The antibody Fv in this design covers a face of the secretion system C-terminal sorting domain-containing protein from Bacteroidales. This surface consists mostly of β-strands, edged by loops, and mixes hydrophobic and charged side chains. All structures and outcomes here are computed predictions that have not been tested experimentally.

Target sequence: MEKNIQIYPNPTKGRLKVEIAGYENSDRCILRIYNASGQQIFSTHATSSRTELDLSSRANGIYILYISLNDRETTWKIIKK

Starting design: VH: EVQLVESGGGLVQPGGSLRLSCAASGFIVNIYPMHWVRQAPGKGLEWVASISPTVGKTYYADSVKGRFTISADTSKNTAYLQMNSLRAEDTAVYYCARLETSGPNRAFDYWGQGTLVTVSS VL: DIQMTQSPSSLSASVGDRVTITCRASQSIYNSLAWYQQKPGKAPKLLIYSASTLQSGVPSRFSGSRSGTDFTLTISSLQPEDFATYYCQQLYYYRNFTFGQGTKVEIK

Computed backbone of the complex, before any changes:
């Protein structure tokens, strides 16, 4: 029921983790990353309490991480250095 | 420094339309969710609408759905609230606000000074 | 939709008093609650985010706490500039960013 989302490191050098406290196998969790221009550059589903994302091949700058966890939608400013 | 400046308020008759603007400086509107919050005279704060421009998501309070449209123009660094079919109960000071999304913390960390909308015959 | 029930709606206090304002969420919002101060004719000002963390520049006499779905704003020693209206707000559900009804803190 109560779920907490943590994203680290932020700023990142390219790799980051999305950690969901209270994750259950029945959860539906969609993760999408957009660049600052609004292009979707990555989309995946969480399959455990921890999902690794990799922006190492992407330009430095600001990205927006969208998370839909059981239809609860949030957005997160991610800084890649 | 971060600043938000609302404009476009005024006197309008019931059934009329008005467009509010929220000009932002010190940050790029496309990066942060933007919000409209209103406050009727002598009343509390009421969230009205939100936009996450990069993701393309919009959200509305039930009291304004179908009548109000929130939008953003990245080239002008400005958010808008198009208000149609205005009613007397829409009379309020309208604030725009920014949602902080860096890290785990969430709050409306910056607010404009508000613009008054009066809907009266 | 989530409801935020704030109490009391108003209170009278003297400078130096300890003031406590409460907010209850109708369902779990974890720590995603903010407190704002608003003075007449002014925009709201962020005081506390994540239930208990002070915003930069906010005096340490302000504190926030959480117990389940119950949230408390405390002013340990009320100052003349603290007479204002206070609002809580949930930020867990993006689909509505519900505010409490407000608490007006007045001079006794």
């Amino acid at each position: 029921m109560e779920k907490n989302i943590q994203i680290y490191p932020n700023p990142t050098k390219g790799r980051l983790k999305v950690e969901i406290a209270g994750y259950e196998n029945s959860d539906r969790c969609i993760l999408r990353i957009y660049n600052a221009s609004g292009q979707q550059i990555f989309s995946t589903h969480a399959t455990s309490s921890r999902t690794e994302l990799d922006l190492s091949s992407r330009a430095n700058g600001i990205y927006i991480l969208y998370i839909s966890l059981n239809d609860r939608e949030t957005t997160w400013k991610i800084i890649k250095k | 420094e971060v600043q938000l400046v609302e404009s476009g308020g005024g006197l309008v008759q019931p059934g009329g339309s008005l467009r509010l603007s929220c000009a932002a400086s010190g940050f790029i509107v496309n990066i942060y969710p933007m919000h409209w919050v209103r406050q009727a005279p002598g009343k509390g704060l009421e969230w009205v609408a939100s936009i996450s421009p990069t993701v393309g998501k919009t959200y509305y309070a039930d009291s304004v759905k179908g009548r109000f449209t929130i939008s953003a123009d990245t080239s002008k660094n400005t958010a808008y609230l198009q208000m149609n079919s205005l009613r007397a109960e829409d009379t309020a000071v309208y604030y725009c606000a920014r949602l902080e999304t860096s890290g785990p913390n969430r709050a409306f960390d910056y607010w404009g000074q508000g613009t008054l909308v009066t809907v009266s015959s | 939709d989530i409801q935020m029930t704030q109490s009391p709606s108003s209170l009278s206090a003297s400078v130096g008093d300890r003031v406590t304002i409460t907010c209850r969420a109708s369902q779990s919002i974890y720590n995603s609650l903010a407190w704002y101060q608003q003075k007449p004719g002014k925009a709201p000002k962020l005081l506390i985010y994540s239930a208990s963390t002070l915003q930069s520049g906010v005096p340490s006499r302000f504190s926030g706490s959480r117990s389940g779905t119950d949230f408390t704003l405390t002013i340990s020693s009320l100052q003349p500039e603290d007479f204002a209206t206070y609002y809580c707000q949930q930020l867990y559900y993006y689909r509505n960013f519900t505010f409490g009804q407000g608490t007006k803190v007045e001079i006794k």

Residues are numbered sequentially along each chain, without an antibody numbering scheme. Initially, the heavy chain covers target Tyr34, Ile62, Ile64 and Tyr66, the light chain meets target Glu2 to Asn4, and both reach the strand from target Arg72 to Lys77. Each step is made from, and compared with, the best design so far.

## Step 1

What does heavy-chain T54V do in CDR-H2?

Prediction: It is expected to enhance affinity and is carried forward. Thr54 rests against target Tyr34 and Ile64, and valine keeps these contacts while adding target Gly38. Swapping a hydroxyl for a methyl preserves the branched shape and probably suits this nonpolar patch better.

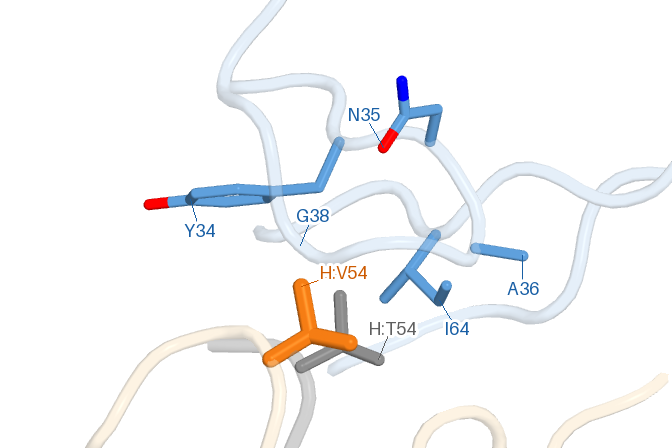
Heavy-chain T54V near target Tyr34, Gly38 and Ile64, with the old side chain in gray, the new one in orange and target residues in blue. The close-ups each come from a single predicted structure, whose polar contacts are dashed; some don't hold up in repeat predictions, and the text doesn't count them.

## Step 2

How does heavy-chain N30D in CDR-H1 fare?

Prediction: It is predicted to impair binding severely. Asn30 hydrogen-bonds to the backbone of target Ala36, whereas aspartate only grazes that residue, and heavy-chain Ile31 also loses touch with it. A likely reason is that aspartate cannot donate a hydrogen bond as the amide can.

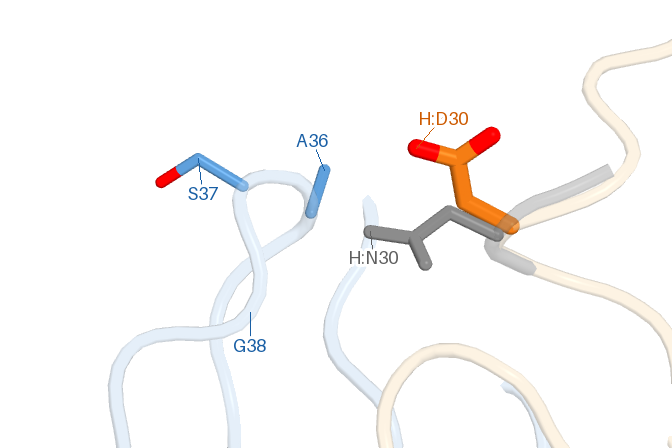
Heavy-chain N30D beside target Ala36, Ser37 and Gly38.

## Step 3

What follows from heavy-chain S52Y in CDR-H2?

Prediction: The mutation is predicted to be deleterious. Both serine and tyrosine only brush target Thr75. Light-chain Arg95 gains a salt bridge with target Glu73, but heavy-chain Val54 loses target Gly38. The ring may disturb its loop without adding useful contact of its own.

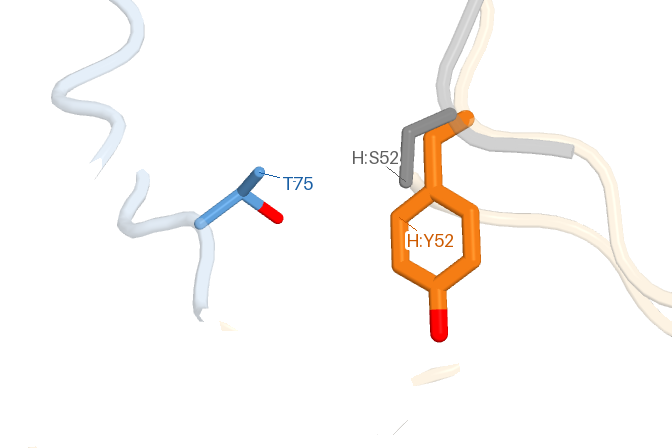
Heavy-chain S52Y near target Thr75.

## Step 4

What happens when heavy-chain S102L is combined with light-chain S28R?

Prediction: The pair is predicted to improve binding, and both are kept. In CDR-H3, Ser102 hydrogen-bonds to target Asn10 and Lys77, while leucine instead lies against target Lys77 and Ile79. In CDR-L1, Arg28 gives up serine's hydrogen bond to target Glu2 and finds no stable partner.

Heavy-chain Glu100 gains a salt bridge with target Lys77, and heavy-chain Pro104 replaces Arg106 against target Trp76. The new hydrophobic contact is a plausible cause, though this step cannot separate the mutations.

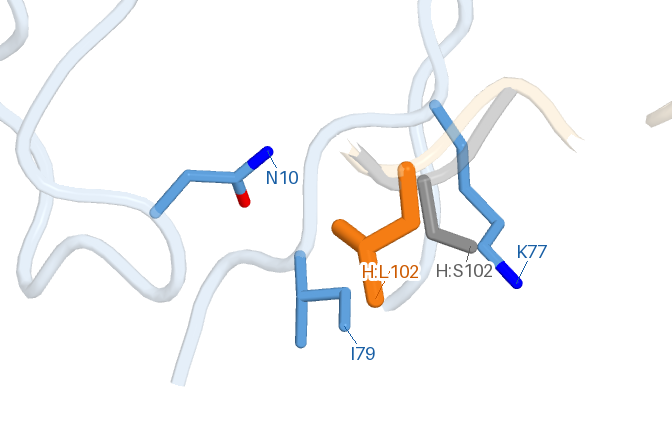
Heavy-chain S102L among target Asn10, Lys77 and Ile79.

## Step 5

How does the design respond to heavy-chain E100D with light-chain Y94E?

Prediction: Expected affinity falls sharply. Asp100 loses the salt bridge to target Lys77, perhaps because it is shorter, and heavy-chain Leu102 also leaves that lysine. In CDR-L3, Tyr94 lies along target Glu73 and Thr74, but glutamate keeps only Thr74 and may be repelled by Glu73. Either mutation could be responsible.

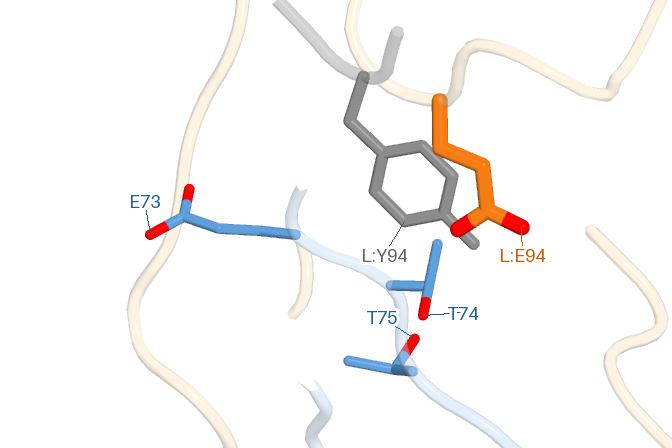
Light-chain Y94E beside target Glu73, Thr74 and Thr75.

## Step 6

What does heavy-chain L102S do, with light-chain Arg28 left in place?

Prediction: This reversal is predicted to be strongly deleterious. Serine regains its hydrogen bond to target Lys77, but leucine's packing against target Lys77 and Ile79 disappears, as does the salt bridge from heavy-chain Glu100. This isolates the value of leucine and suggests that nonpolar contact matters more here than the hydrogen bond.

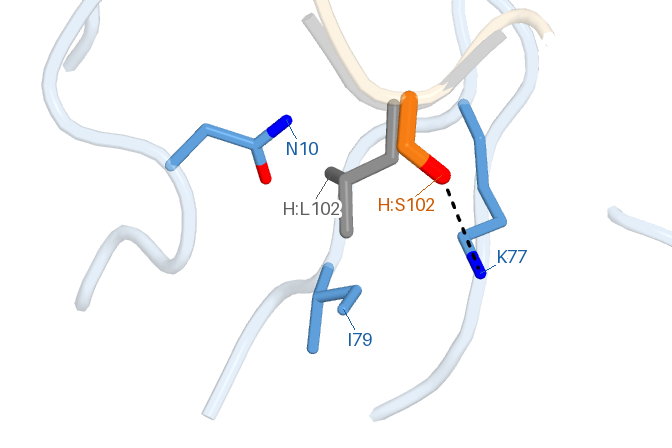
Heavy-chain L102S near target Asn10, Lys77 and Ile79.

## Step 7

What is the effect of heavy-chain K57I/L102M?

Prediction: Together they are expected to reduce affinity. Ile57 still contacts target Tyr66 and Glu73 but cannot form lysine's salt bridge with Glu73. Met102 retains leucine's partners and also reaches target Asn10 and Pro11. The missing charge pair may outweigh that wider contact, although methionine's flexibility could also carry a cost.

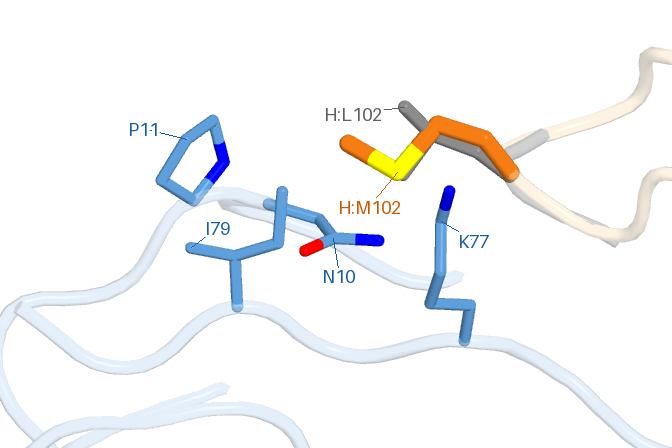
Heavy-chain L102M with target Asn10, Pro11, Lys77 and Ile79.

## Step 8

How does light-chain Y30P/Y94R fare?

Prediction: The combination is predicted to impair binding. In CDR-L1, proline touches target Glu2 as tyrosine did. Arg94 only skims target Glu73 to Thr75, forming no salt bridge, and light-chain Tyr92 loses its backbone hydrogen bond to target Arg72. Loss of the ring at 94 is a plausible cause, but proline may contribute.

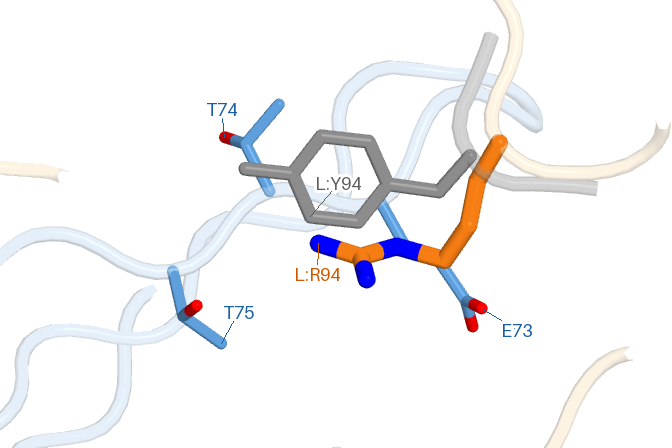
Light-chain Y94R alongside target Glu73, Thr74 and Thr75.

## Step 9

What comes of light-chain Y92R/Y94M in CDR-L3?

Prediction: Binding is predicted to weaken. Tyr92 lies against target Arg72 and bonds to it through the backbone. Arg92 instead bonds to the backbone of target Lys3 and brings positive charge close to Arg72. Met94 keeps target Thr74 but loses Glu73. Both repulsion and reduced packing may play a part.

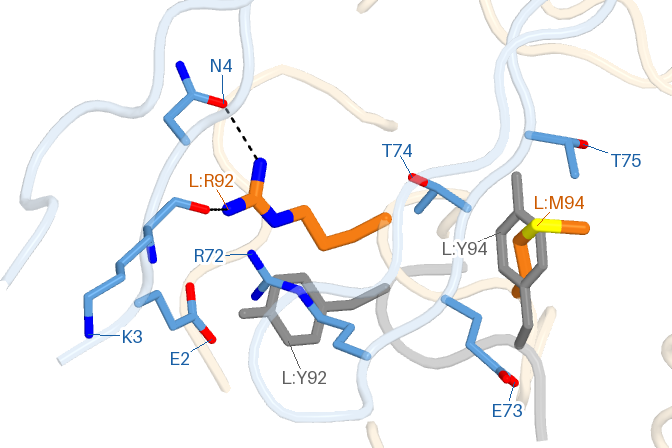
Light-chain Y92R/Y94M near target Glu2 to Asn4 and Arg72 to Thr75.

## Step 10

What does light-chain Y94W do on its own?

Prediction: It is expected to reduce affinity. The larger ring contacts target Thr74 and Thr75 in place of Glu73 and Thr74. Light-chain Arg95 gains a salt bridge with target Glu73, while heavy-chain Glu100 loses its own with target Lys77. Being aromatic is apparently not enough, and tyrosine's particular fit seems to matter.

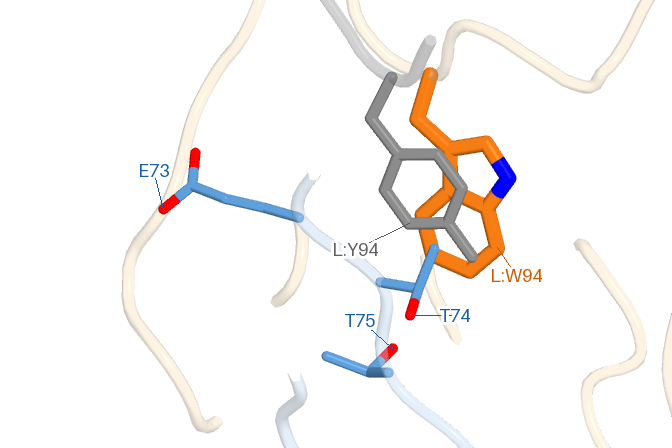
Light-chain Y94W beside target Glu73, Thr74 and Thr75.

## Step 11

How does heavy-chain N30L/Y32M affect the design?

Prediction: A large loss of affinity is expected. Leu30 touches target Ser37 but gives up the hydrogen bond to the target Ala36 backbone. Tyr32 both packs against and hydrogen-bonds to target Lys77, whereas methionine makes no lasting contact. Heavy-chain Ile31 also leaves that lysine. CDR-H1 seems to rely on these polar anchors, though their shares cannot be separated here.

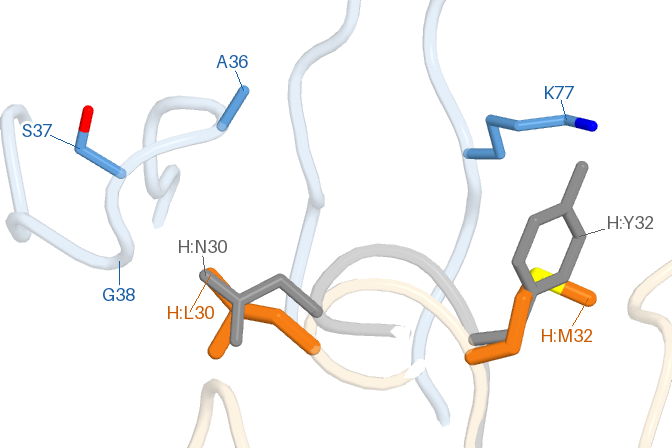
Heavy-chain N30L/Y32M with target Ala36, Ser37, Gly38 and Lys77.

## Step 12

What is the outcome of light-chain Y30S?

Prediction: The mutation is predicted to be beneficial and joins the best design so far. Serine keeps tyrosine's contact with target Glu2 and adds a hydrogen bond to target Asn4. Light-chain Arg28 now forms a salt bridge with target Glu2. A small polar residue may let CDR-L1 settle better against this polar edge.

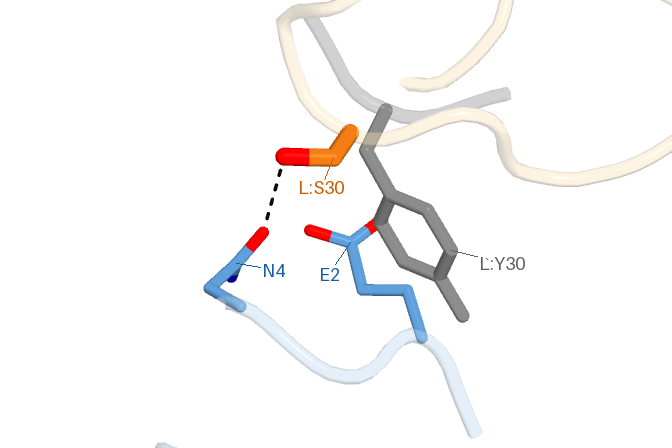
Light-chain Y30S next to target Glu2 and Asn4.

## Step 13

What happens with heavy-chain P33A/L102A?

Prediction: These mutations are predicted to impair binding greatly. Ala33 loses proline's contact with target Thr75, and Ala102 touches target Lys77 but no longer Ile79. Heavy-chain Val54 and Val55 also lose target Tyr34 and Tyr66, respectively. The result fits a need for nonpolar bulk at 102, though removing proline could also loosen CDR-H1.

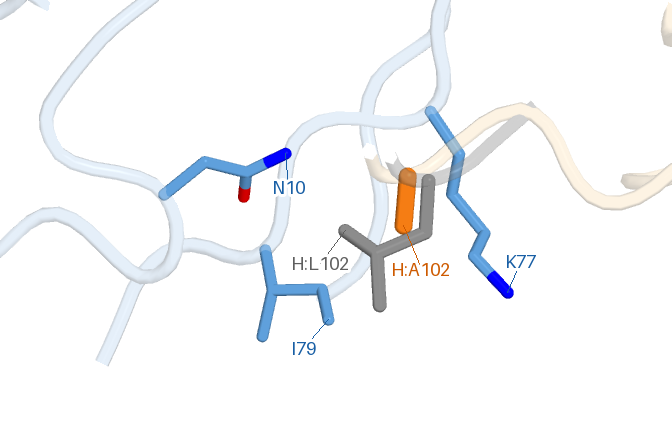
Heavy-chain L102A near target Asn10, Lys77 and Ile79.

## Step 14

How does heavy-chain Y32E fare?

Prediction: It is predicted to be deleterious. Glutamate replaces tyrosine's packing and hydrogen bond with a salt bridge to target Lys77, but heavy-chain Glu100 loses its bridge to the same lysine. The acids may compete for one charge, leaving nothing to make up for the missing ring.

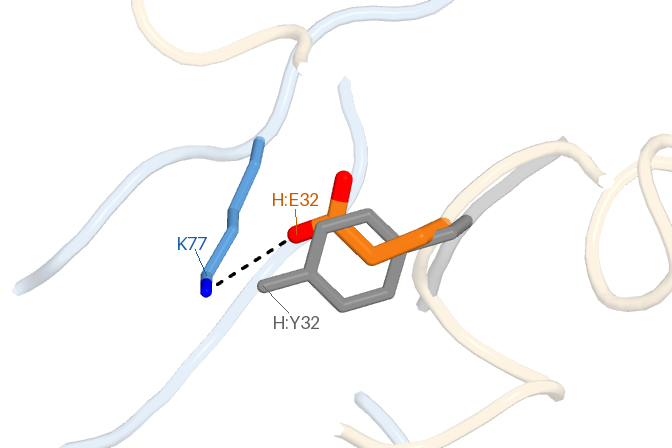
Heavy-chain Y32E beside target Lys77.

## Step 15

What results from heavy-chain T101D with light-chain S30Q?

Prediction: The pair is expected to reduce affinity substantially. Thr101 lies against target Thr75 and Trp76 and pairs backbone to backbone with target Lys77. Aspartate loses all this and bonds only to the target Thr75 backbone. Gln30 still touches target Glu2 but shifts its hydrogen bond from target Asn4 to Arg72. Heavy-chain Tyr32, Val55 and Lys57 also lose packing, suggesting a broad shift that neither mutation can be blamed for alone.

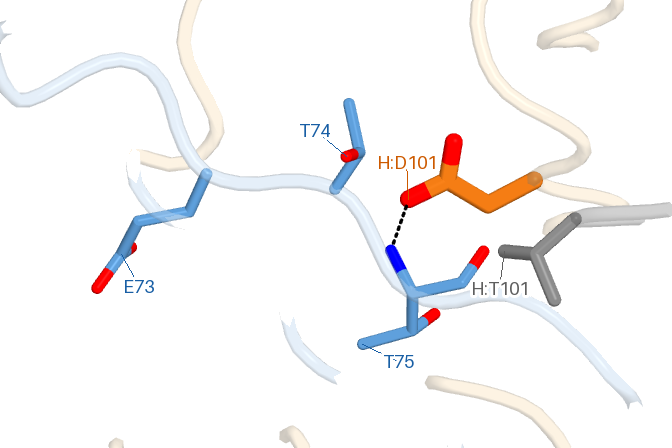
Heavy-chain T101D near target Glu73, Thr74 and Thr75, with the old binder laid onto the new pose.

## Step 16

What does heavy-chain G103T do in CDR-H3?

Prediction: Affinity is expected to decline. Glycine and threonine each make only glancing contact with target Trp76, and heavy-chain Arg106 gains packing there. The contacts do not explain the result, though the loop may need glycine's backbone freedom.

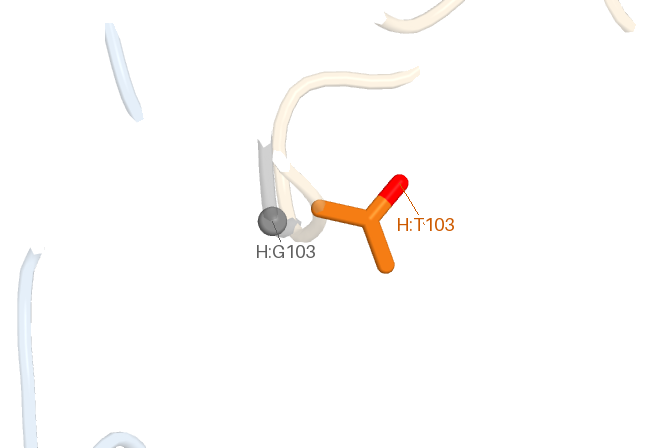
Heavy-chain G103T, with no target residue close enough to be drawn.

## Step 17

What is the effect of light-chain R95A in CDR-L3?

Prediction: It is predicted to impair binding. Arg95 hydrogen-bonds to the backbone of target Asp71, which alanine cannot reach. Light-chain Tyr92 also loses its hold on target Arg72, so the arginine probably helps to seat the loop.

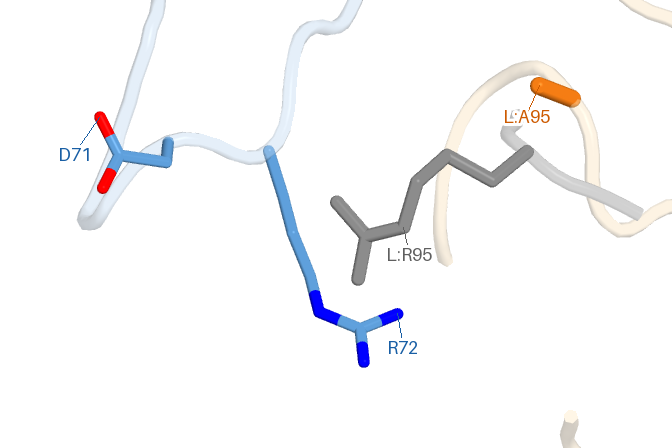
Light-chain R95A near target Asp71 and Arg72.

## Step 18

How does light-chain Y94K fare?

Prediction: The change is predicted to be highly deleterious. Tyrosine lies along target Glu73 and Thr74 and hydrogen-bonds to the target Thr75 backbone. Lysine loses these contacts and rests against target Arg72, while heavy-chain Arg106 replaces Pro104 at target Trp76. A flexible, charged chain appears unable to reproduce tyrosine's fit along the strand.

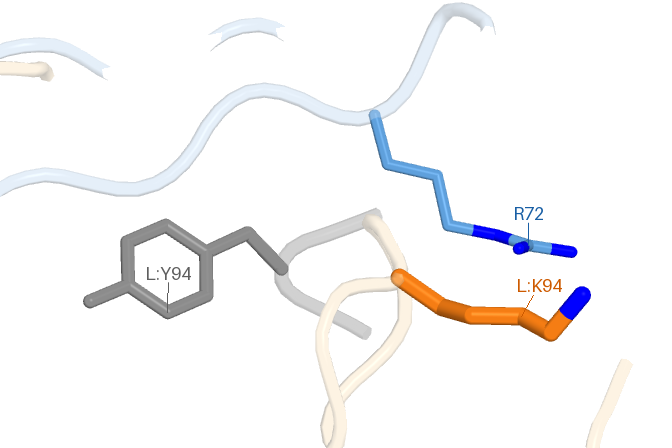
Light-chain Y94K near target Arg72, with the old binder laid onto the new pose.

## What the target wants

The best design overall comes from step 12 and carries heavy-chain T54V/S102L and light-chain S28R/Y30S. It is predicted to bind much better than the starting design, and its interface is modelled with confidence.

Final design: VH: EVQLVESGGGLVQPGGSLRLSCAASGFIVNIYPMHWVRQAPGKGLEWVASISPVVGKTYYADSVKGRFTISADTSKNTAYLQMNSLRAEDTAVYYCARLETLGPNRAFDYWGQGTLVTVSS VL: DIQMTQSPSSLSASVGDRVTITCRASQRISNSLAWYQQKPGKAPKLLIYSASTLQSGVPSRFSGSRSGTDFTLTISSLQPEDFATYYCQQLYYYRNFTFGQGTKVEIK

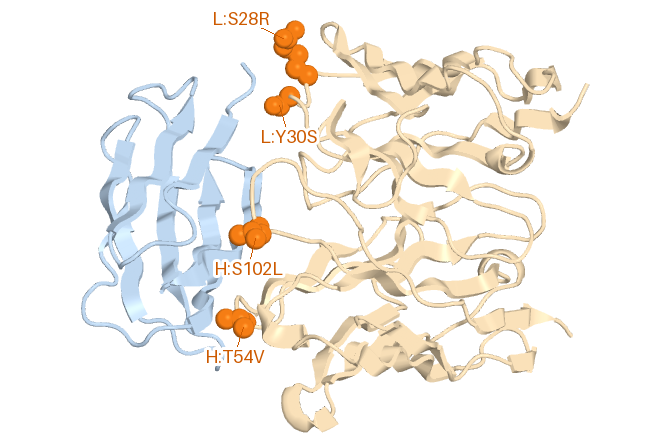
The whole final complex, with the target in pale blue, the binder in pale orange and side chains that differ from the start as orange spheres.

The predictions favor nonpolar side chains at two heavy-chain sites: valine at 54 against target Tyr34 and Ile64, and leucine at 102 against target Lys77 and Ile79. Around target Lys77, they favor keeping the ring and hydroxyl of heavy-chain Tyr32. Heavy-chain Glu100 and Thr101 also engage this lysine, and Lys57 pairs with target Glu73, although these were only mutated alongside other positions. The target Ala36 backbone appears to need a hydrogen-bond donor such as heavy-chain Asn30.

In the light chain, they favor a small polar serine at 30, with Arg28 nearby, facing target Glu2 and Asn4. Along target Asp71 to Thr75, they favor keeping Tyr92, Arg95 and especially Tyr94, since every design that replaces it fares worse.

The predictions argue against enlarging heavy-chain Ser52 or Gly103, shrinking heavy-chain Leu102, and placing acids at heavy-chain 30 or 32. A nearby opposite charge on the target is not reason enough to give up a well-fitted tyrosine.